# Designing a minibinder for an FCP1 homology domain-containing protein

The target is an FCP1 homology domain-containing protein from Candidatus Levybacteria.

Target sequence: MKLSSKKPIVLFDIDYTLFDTALFKQSGLSMHKIYAEVTQTLDGLNNFATLGIFSKGETQFQKTKLEKTGMAKFFKEENVHIFDNKDANLIKIIDKYKGLKIFIIDDKLEILYSAKMYMDQLFTIWVKRGWYAENQKAIPDFIPDAEVENLSDVVRIVKSNV

Starting binder sequence: SEAREELREALQRILGSIVRDYRSRGLSPAAVEEFDRLVSERIRADPQKAAIELGILDEPADSNEEGLREAVRALR

Predicted structure:
Amino acid sequence: MKLSSKKPIVLFDIDYTLFDTALFKQSGLSMHKIYAEVTQTLDGLNNFATLGIFSKGETQFQKTKLEKTGMAKFFKEENVHIFDNKDANLIKIIDKYKGLKIFIIDDKLEILYSAKMYMDQLFTIWVKRGWYAENQKAIPDFIPDAEVENLSDVVRIVKSNV
Amino acid sequence: SEAREELREALQRILGSIVRDYRSRGLSPAAVEEFDRLVSERIRADPQKAAIELGILDEPADSNEEGLREAVRALR
């Protein structure tokens, strides 16, 4: 059959989403840990979705978080997107995956809002974990497509919304 | 300020550790040199902004002296 089933792309933030940034900072940047449910979540998605990273920060510094925690094996290099300015690169990254179902998972509402305003059909998942979940301002009239306290439900959410 | 200079010094020490780690992991000498140069210059120019842009600190740590002291404490 020439028709291919296109896998969705799931774009993860690193900090406060996969990577326990609070612990990292509390330990003086010495402890590299992922949240308890992360490996199971990535394993659960891996056979039916393409996994990617969309993260703010210096490239090697953020890649080291993926490498030291054992997460790097889940992400092909072509799907790892790390920028000093995440907002300035958002449209470019979304456009790279147009034609696919796109899920974007982030603790920051602003990036989810911007993504949704650019492409209404992409699916936003707000992870209500960490400093930004507790301290950021709400965005009037923006409701993420899903809200989670951790990544335990993400496999089910992605499967239900492809 | 004194807190800003302390942050710059703390970040430079951390950068030195990271560069040593990268060399021990076999990253190309050219890539490590470029990383070191780029990050060193950003730390020198504005250490609080550099820490935020590198994803080391959270963006709202932006009050004058208190934000700088918190940043130094986090990087201790």

All structures and binding outcomes here are predictions drawn from computer-modelled interfaces, and none is measured.

## Mutant 1

How does the starting binder, the first baseline, respond to V39T in helix 2 and E53P in helix 3?

Prediction: It ranks far lower, with no reliable binding arrangement. Binder Val39 only grazes target Glu58, and Glu53 has no lasting target contact. Proline may disrupt helix 3, but its effect cannot be separated from threonine's.

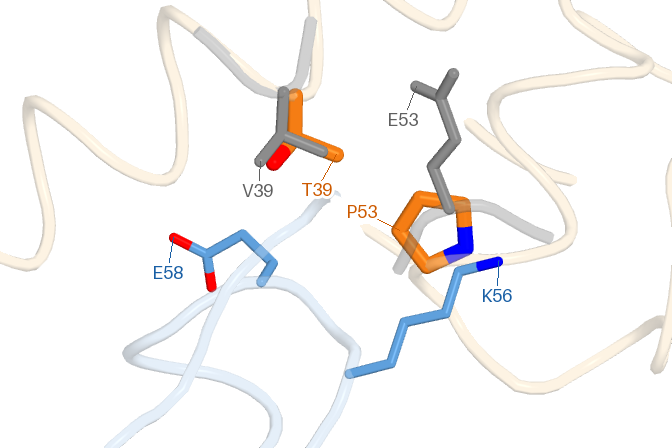
E53P and V39T near target Lys56 and Glu58, with old side chains gray, new ones orange and target residues blue. Here and below, any dashes link polar atoms that lie close in one sampled model; the text counts only contacts that most of the models share.

## Mutant 2

What follows from L27E in a loop and A74S in helix 4?

Prediction: The mutant ranks far lower and cannot be placed with confidence. Binder Leu27 rests against target Gln60, while Ala74 makes no consistent contact. A charged glutamate may substitute poorly for leucine's nonpolar surface.

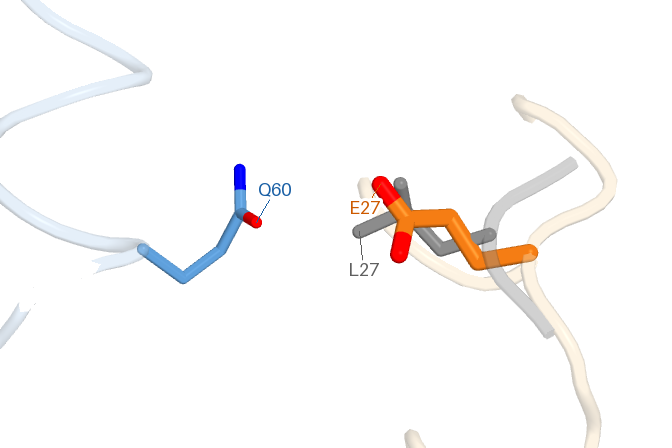
L27E beside target Gln60, with the mutant overlaid on the earlier design's pose.

## Mutant 3

How do the loop replacements L27Q and I56A fare?

Prediction: They rank far lower, leaving the binder's placement uncertain. In the baseline, binder Leu27 meets target Gln60 and binder Ile56 lies against target Leu29. Alanine removes most of the latter side chain, plausibly giving up useful hydrophobic packing.

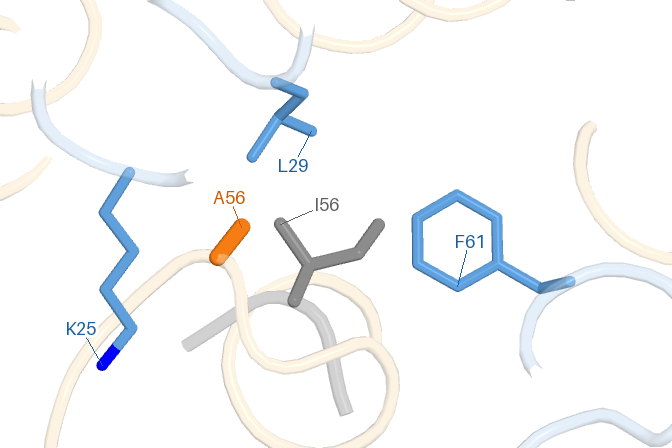
I56A near target Lys25, Leu29 and Phe61.

## Mutant 4

What happens with R4E and I14V in helix 1 and A74M in helix 4?

Prediction: This mutant ranks higher and becomes the baseline. Unlike alanine, binder Met74 reaches target Lys25, whose long hydrocarbon stem suits a flexible nonpolar partner. Binder position 4 still has no regular contact, and Val14 brushes target Leu29 as isoleucine did.

Elsewhere, binder Arg25 gains a hydrogen bond to target Thr64 and binder Leu75 settles against target Gly28, while binder Glu59 loses its backbone hydrogen bond to target Tyr132. Methionine is a plausible contributor, but it is not tested alone.

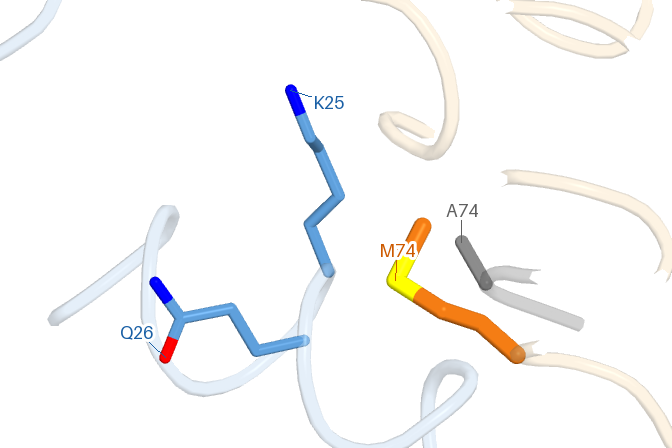
A74M near target Lys25 and Gln26, with the old binder overlaid on the new pose.

## Mutant 5

Where do D21S in helix 1, D58E in a loop and M74E in helix 4 leave the design?

Prediction: It ranks far lower, and no dependable complex emerges. Binder Asp21 forms a salt bridge with target Lys68 that neutral serine cannot keep. Binder Asp58 pairs with target Lys25, hydrogen-bonds to Tyr16, leans on Trp131 and makes a backbone hydrogen bond with Tyr132. With binder Met74's packing against target Lys25 also at stake, any replacement could be responsible.

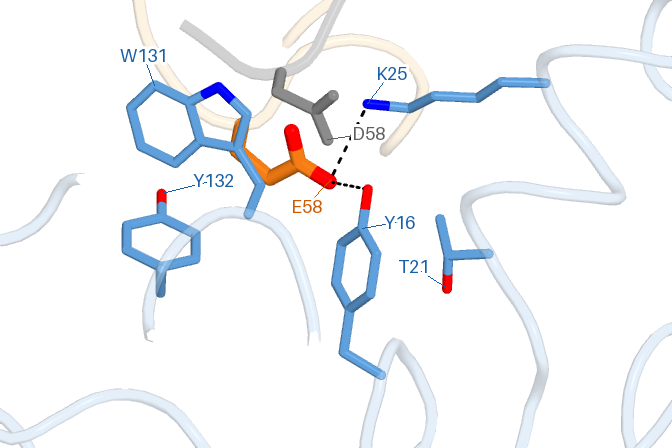
D58E among target Tyr16, Thr21, Lys25, Trp131 and Tyr132.

## Mutant 6

What is the effect of L27A in a loop and F35T in helix 2?

Prediction: The ranking is far lower, with no convincing pose. In the baseline, binder Leu27 only skims target Gln60, and binder Phe35 lies against target Glu58. Both replacements shrink nonpolar side chains, which may weaken this part of the interface or the binder's own fold.

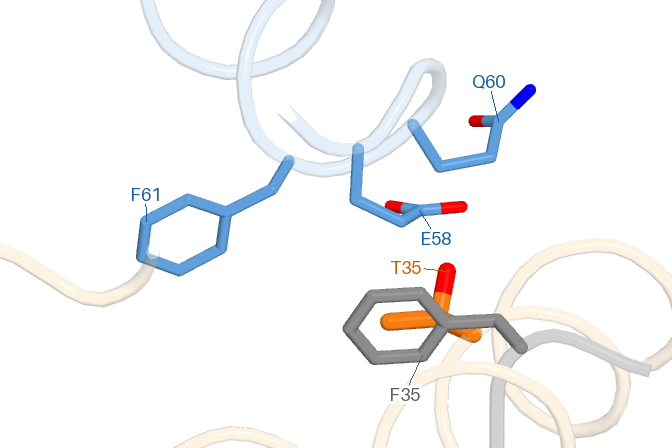
F35T near target Glu58, Gln60 and Phe61.

## Mutant 7

How do R25Q in helix 1 and E59W in a loop compare with the baseline?

Prediction: The pair ranks far lower. Binder Arg25 hydrogen-bonds to target Thr64 and forms a salt bridge with Glu67, despite the like charge of nearby Lys68. Glutamine loses these bonds and only brushes target Thr64 and Lys68. Binder Glu59 rests on target Trp131, whereas the bulkier tryptophan merely grazes Trp131 and Tyr132.

Binder Leu75 also leaves target Gly28. The losses apparently outweigh new packing of binder Phe35 against target Phe61, and of binder Asp58 against target Tyr16 and Lys25.

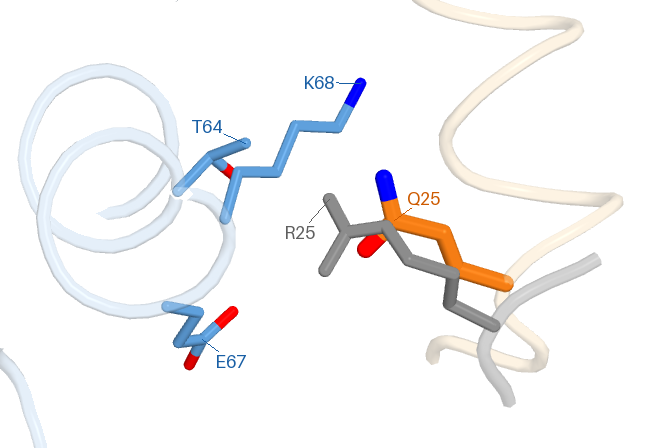
R25Q near target Thr64, Glu67 and Lys68.

## Mutant 8

What comes of combining I56Y and D58E in the same loop?

Prediction: The combination ranks far lower. Binder Tyr56 keeps isoleucine's contact with target Leu29 and adds packing and a backbone hydrogen bond with Lys25. Binder Glu58 retains aspartate's interactions and engages target Tyr16 and Tyr132 further. However, binder Met74 loses its hold on target Lys25. The larger side chains may crowd this area, but the contacts do not readily explain so large a drop.

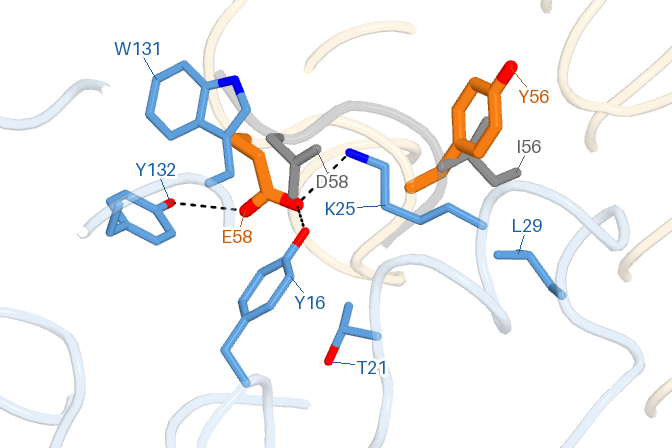
D58E and I56Y among target Tyr16, Lys25, Leu29, Trp131 and Tyr132.

## Mutant 9

How does the binder take L27Y in a loop with M74E in helix 4?

Prediction: It ranks far lower and has no well-defined position on the target. Tyrosine adds bulk where binder Leu27 lightly touches target Gln60. Glutamate could in principle pair with target Lys25, but it sacrifices the nonpolar surface that binder Met74 lays against that residue. Either change could be costly.

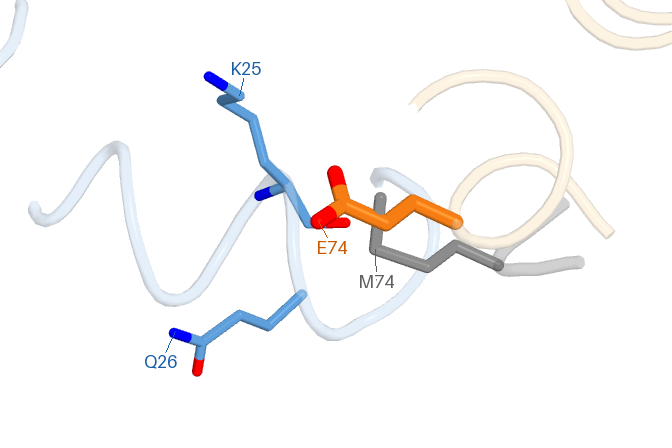
M74E near target Lys25 and Gln26.

## Mutant 10

What results from F35Y and R42M in helix 2, together with M74K in helix 4?

Prediction: The result ranks far lower, without a trustworthy pose. Tyrosine adds a hydroxyl to binder Phe35, which sits against target Glu58. Methionine cannot keep binder Arg42's salt bridge with target Asp84, and lysine in place of binder Met74 could repel target Lys25. The individual costs remain unresolved.

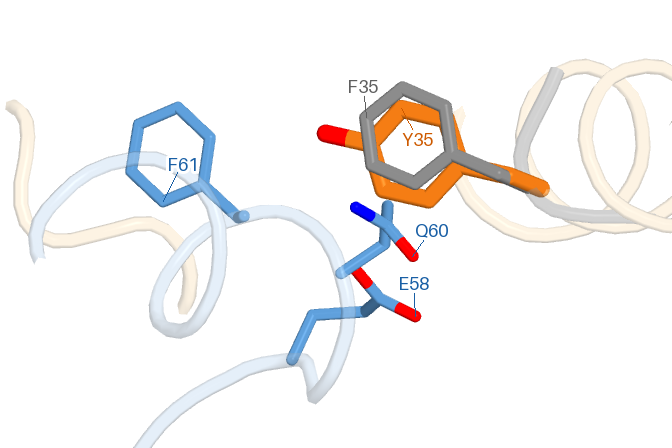
F35Y near target Glu58, Gln60 and Phe61.

## Mutant 11

Where does a mutant with F35T in helix 2, L54I in helix 3 and L75F in helix 4 stand?

Prediction: It ranks about level with the baseline, which is kept. Binder Phe35, Leu54 and Leu75 rest against target Glu58, Phe61 and Gly28, respectively, but none of their replacements holds a lasting contact. The binder adopts another pose, so the tie does not show that these contacts are dispensable in the original one.

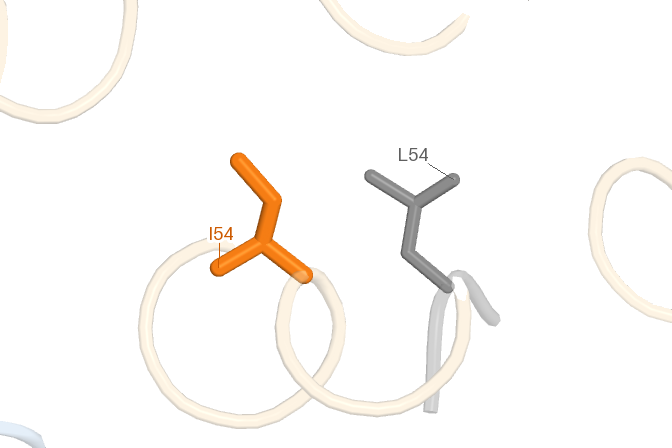
L54I with the old binder overlaid on the new pose and no target residue near enough to draw.

## Mutant 12

What do the loop replacements L27Q and D62E do?

Prediction: They rank lower. Binder Gln27 turns leucine's light touch on target Gln60 into a hydrogen bond, but Glu62 loses the salt bridge that binder Asp62 makes with target Lys25. Binder Val14, Arg25 and Phe35 gain packing with target Leu29, Lys68 and Phe61, respectively, while binder Leu75 leaves target Gly28.

The lost salt bridge may matter more than the gains. Since Gln27 is compatible with a pose here, Mutant 3's uncertain placement may owe more to I56A, although the baselines differ.

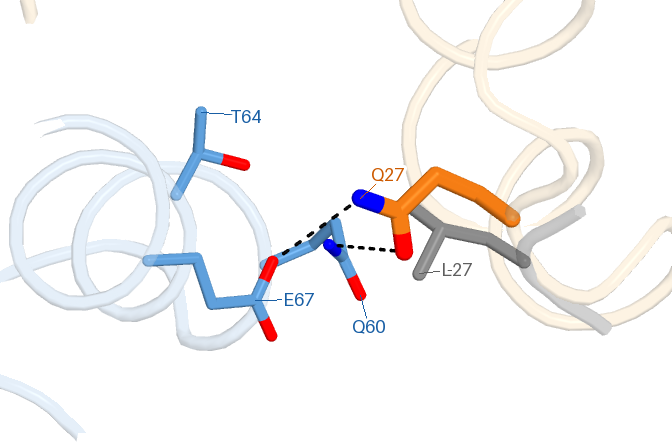
L27Q near target Gln60, Thr64 and Glu67.

## Mutant 13

How does pairing D21N in helix 1 with L75T in helix 4 turn out?

Prediction: This design ranks far lower, and its docking is unresolved. Asparagine resembles binder Asp21 in shape but lacks the charge for a salt bridge with target Lys68. Threonine is shorter and more polar than binder Leu75, which covers target Gly28. Both plausibly remove something useful.

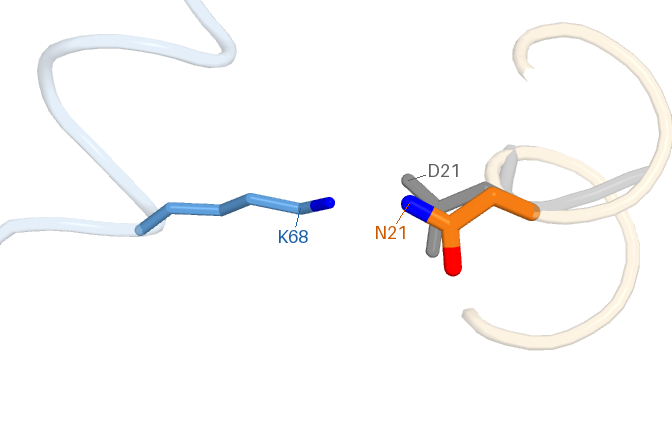
D21N beside target Lys68, with the mutant overlaid on the earlier design's pose.

## Mutant 14

What is the outcome of L27D, I56Y and D62L, all in loops?

Prediction: Together they rank far lower and give no credible complex. Aspartate introduces charge where binder Leu27 skims target Gln60, tyrosine enlarges binder Ile56 beside target Leu29, and leucine removes the charge that pairs binder Asp62 with target Lys25. Tyr56 allows a pose in Mutant 8, so it may not explain the uncertain placement alone.

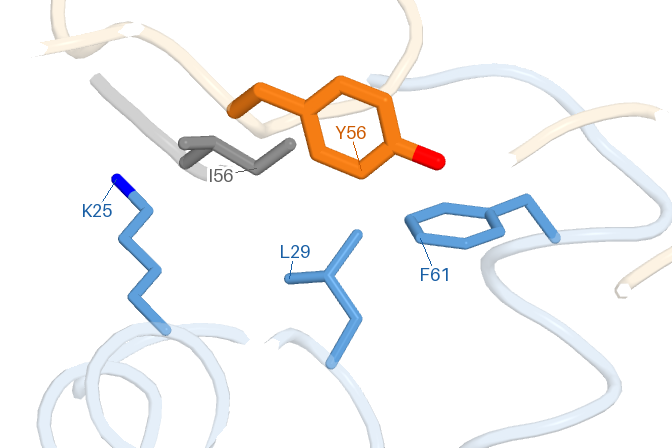
I56Y near target Lys25, Leu29 and Phe61.

## Mutant 15

How does the design respond to Y22R in helix 1, D62F in a loop and M74L in helix 4?

Prediction: Its rank is far lower, with no reliable placement. Binder Tyr22 lies against target Gln60 and Thr64, hydrogen-bonding to the former's backbone and to the latter. Flexible arginine is unlikely to reproduce that fit. The other replacements alter binder Asp62's salt bridge and Met74's packing, both with target Lys25, so the cause is ambiguous.

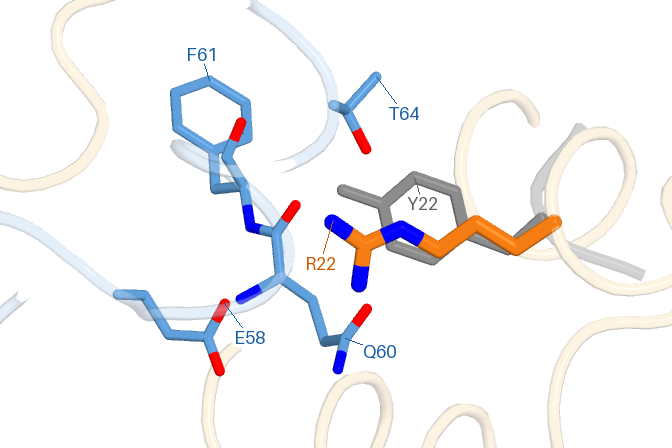
Y22R near target Glu58, Gln60, Phe61 and Thr64, with the mutant overlaid on the earlier design's pose.

## Mutant 16

What follows from E53D in helix 3 and E59S in a loop?

Prediction: The mutant ranks higher and takes over as the baseline. Binder Asp53 grazes target Phe61 just as glutamate did, and Ser59 preserves the contact with target Trp131. Binder Arg25 loses its hydrogen bond to target Thr64. The contacts do not explain the gain, though they suggest that position 59 needs neither length nor charge to meet the target's ring.

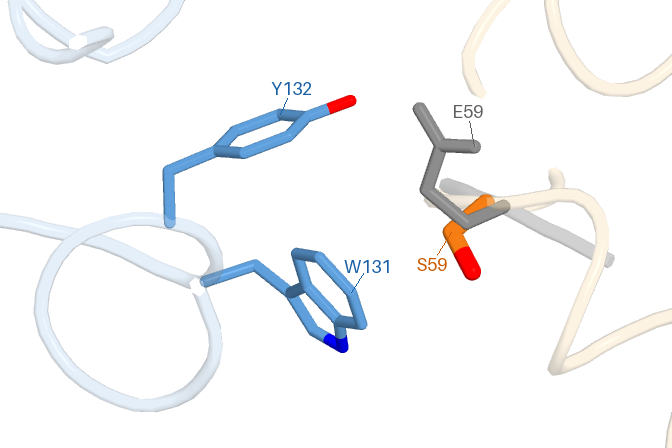
E59S beside target Trp131 and Tyr132.

## Mutant 17

How do D21S in helix 1 and D58E in a loop fare on this baseline?

Prediction: They rank far lower, and the binding arrangement becomes uncertain. Serine cannot maintain binder Asp21's salt bridge with target Lys68, while glutamate lengthens binder Asp58 amid target Tyr16, Lys25, Trp131 and Tyr132. This echoes Mutant 5 with Met74 intact, so M74E is not needed for such a drop.

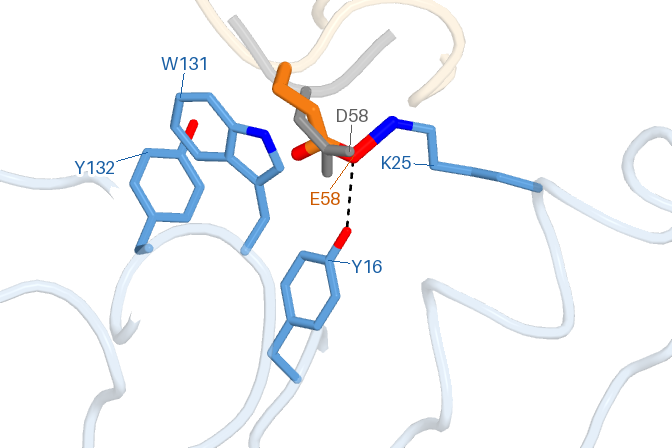
D58E among target Tyr16, Lys25, Trp131 and Tyr132.

## Mutant 18

What happens with V39L in helix 2 and N64T in a loop?

Prediction: The pair ranks higher and is carried forward as the baseline. Binder Leu39 just reaches target Glu58, which valine does not consistently touch here. Binder position 64 has no regular contact before or after, and binder Arg25 regains its hydrogen bond to target Thr64. Leucine favors helices more than valine does and may steady helix 2, but neither replacement is isolated.

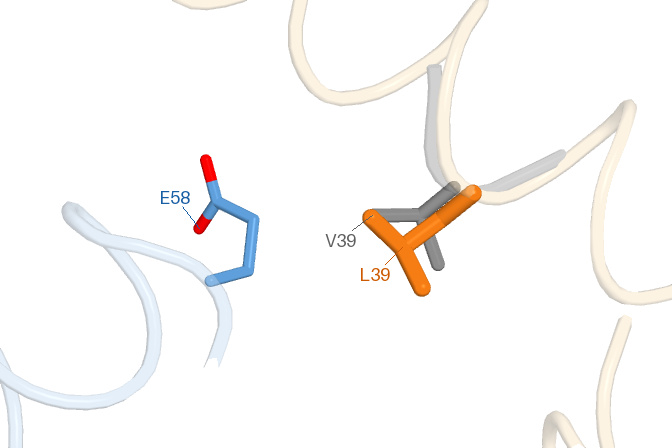
V39L beside target Glu58.

## Mutant 19

What is the effect of R42Y in helix 2 and D58V in a loop?

Prediction: This mutant ranks lower. Binder Arg42's salt bridge with target Asp84 disappears, as do binder Asp58's interactions with target Tyr16, Lys25, Trp131 and Tyr132. Neither replacement keeps a lasting contact, and the binder takes a different pose, suggesting that these charged residues help set its orientation.

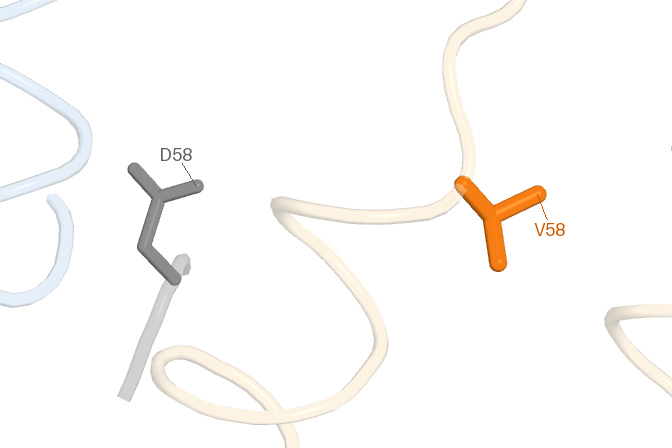
D58V with the old binder overlaid on the new pose and no target residue close enough to show.

## The final design

Mutant 18 is the best overall. It carries R4E, I14V, V39L, E53D, E59S, N64T and A74M, ranks far higher than the starting binder, and has a confidently predicted interface.

Final binder sequence: SEAEEELREALQRVLGSIVRDYRSRGLSPAAVEEFDRLLSERIRADPQKAAIDLGILDSPADSTEEGLREAVRMLR

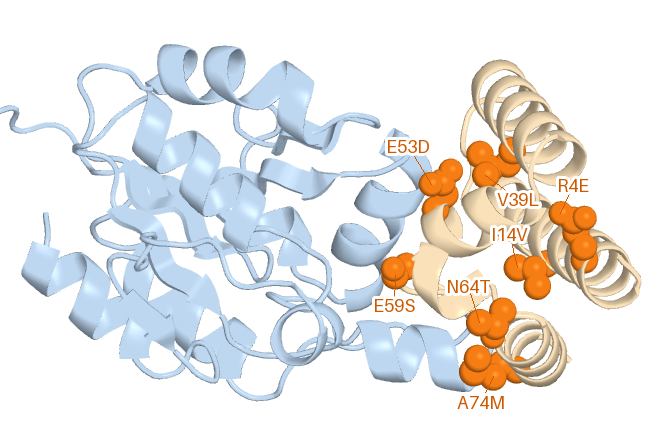
The whole final complex, with the target pale blue, the binder pale orange and side chains that differ from the start as orange spheres.

## What this target wants from a binder

The predictions favor complementary charges at separate sites: binder Asp21 with target Lys68, Arg25 with target Glu67, Arg42 with target Asp84, and Asp58 with target Lys25. Short, acidic Asp58 also engages target Tyr16, Trp131 and Tyr132, while binder Tyr22 supplies a ring and a hydrogen bond at the target's Gln60 and Thr64 patch.

Around these, they favor nonpolar packing. Binder Leu27 meets target Gln60, Phe35 covers target Glu58 and Phe61, and Leu54 also meets target Phe61. Binder Ile56, Met74 and Leu75 line the target's Lys25, Gly28 and Leu29 region, and small Ser59 suffices against target Trp131.

They argue against neutralizing the salt bridges, lengthening binder Asp58, replacing Tyr22 or Asp62, resizing Ile56, putting charge at binder positions 27 or 74, or placing proline in helix 3. Extra contacts alone do not ensure a higher rank. Because every mutant combines replacements, these preferences for individual positions remain inferences.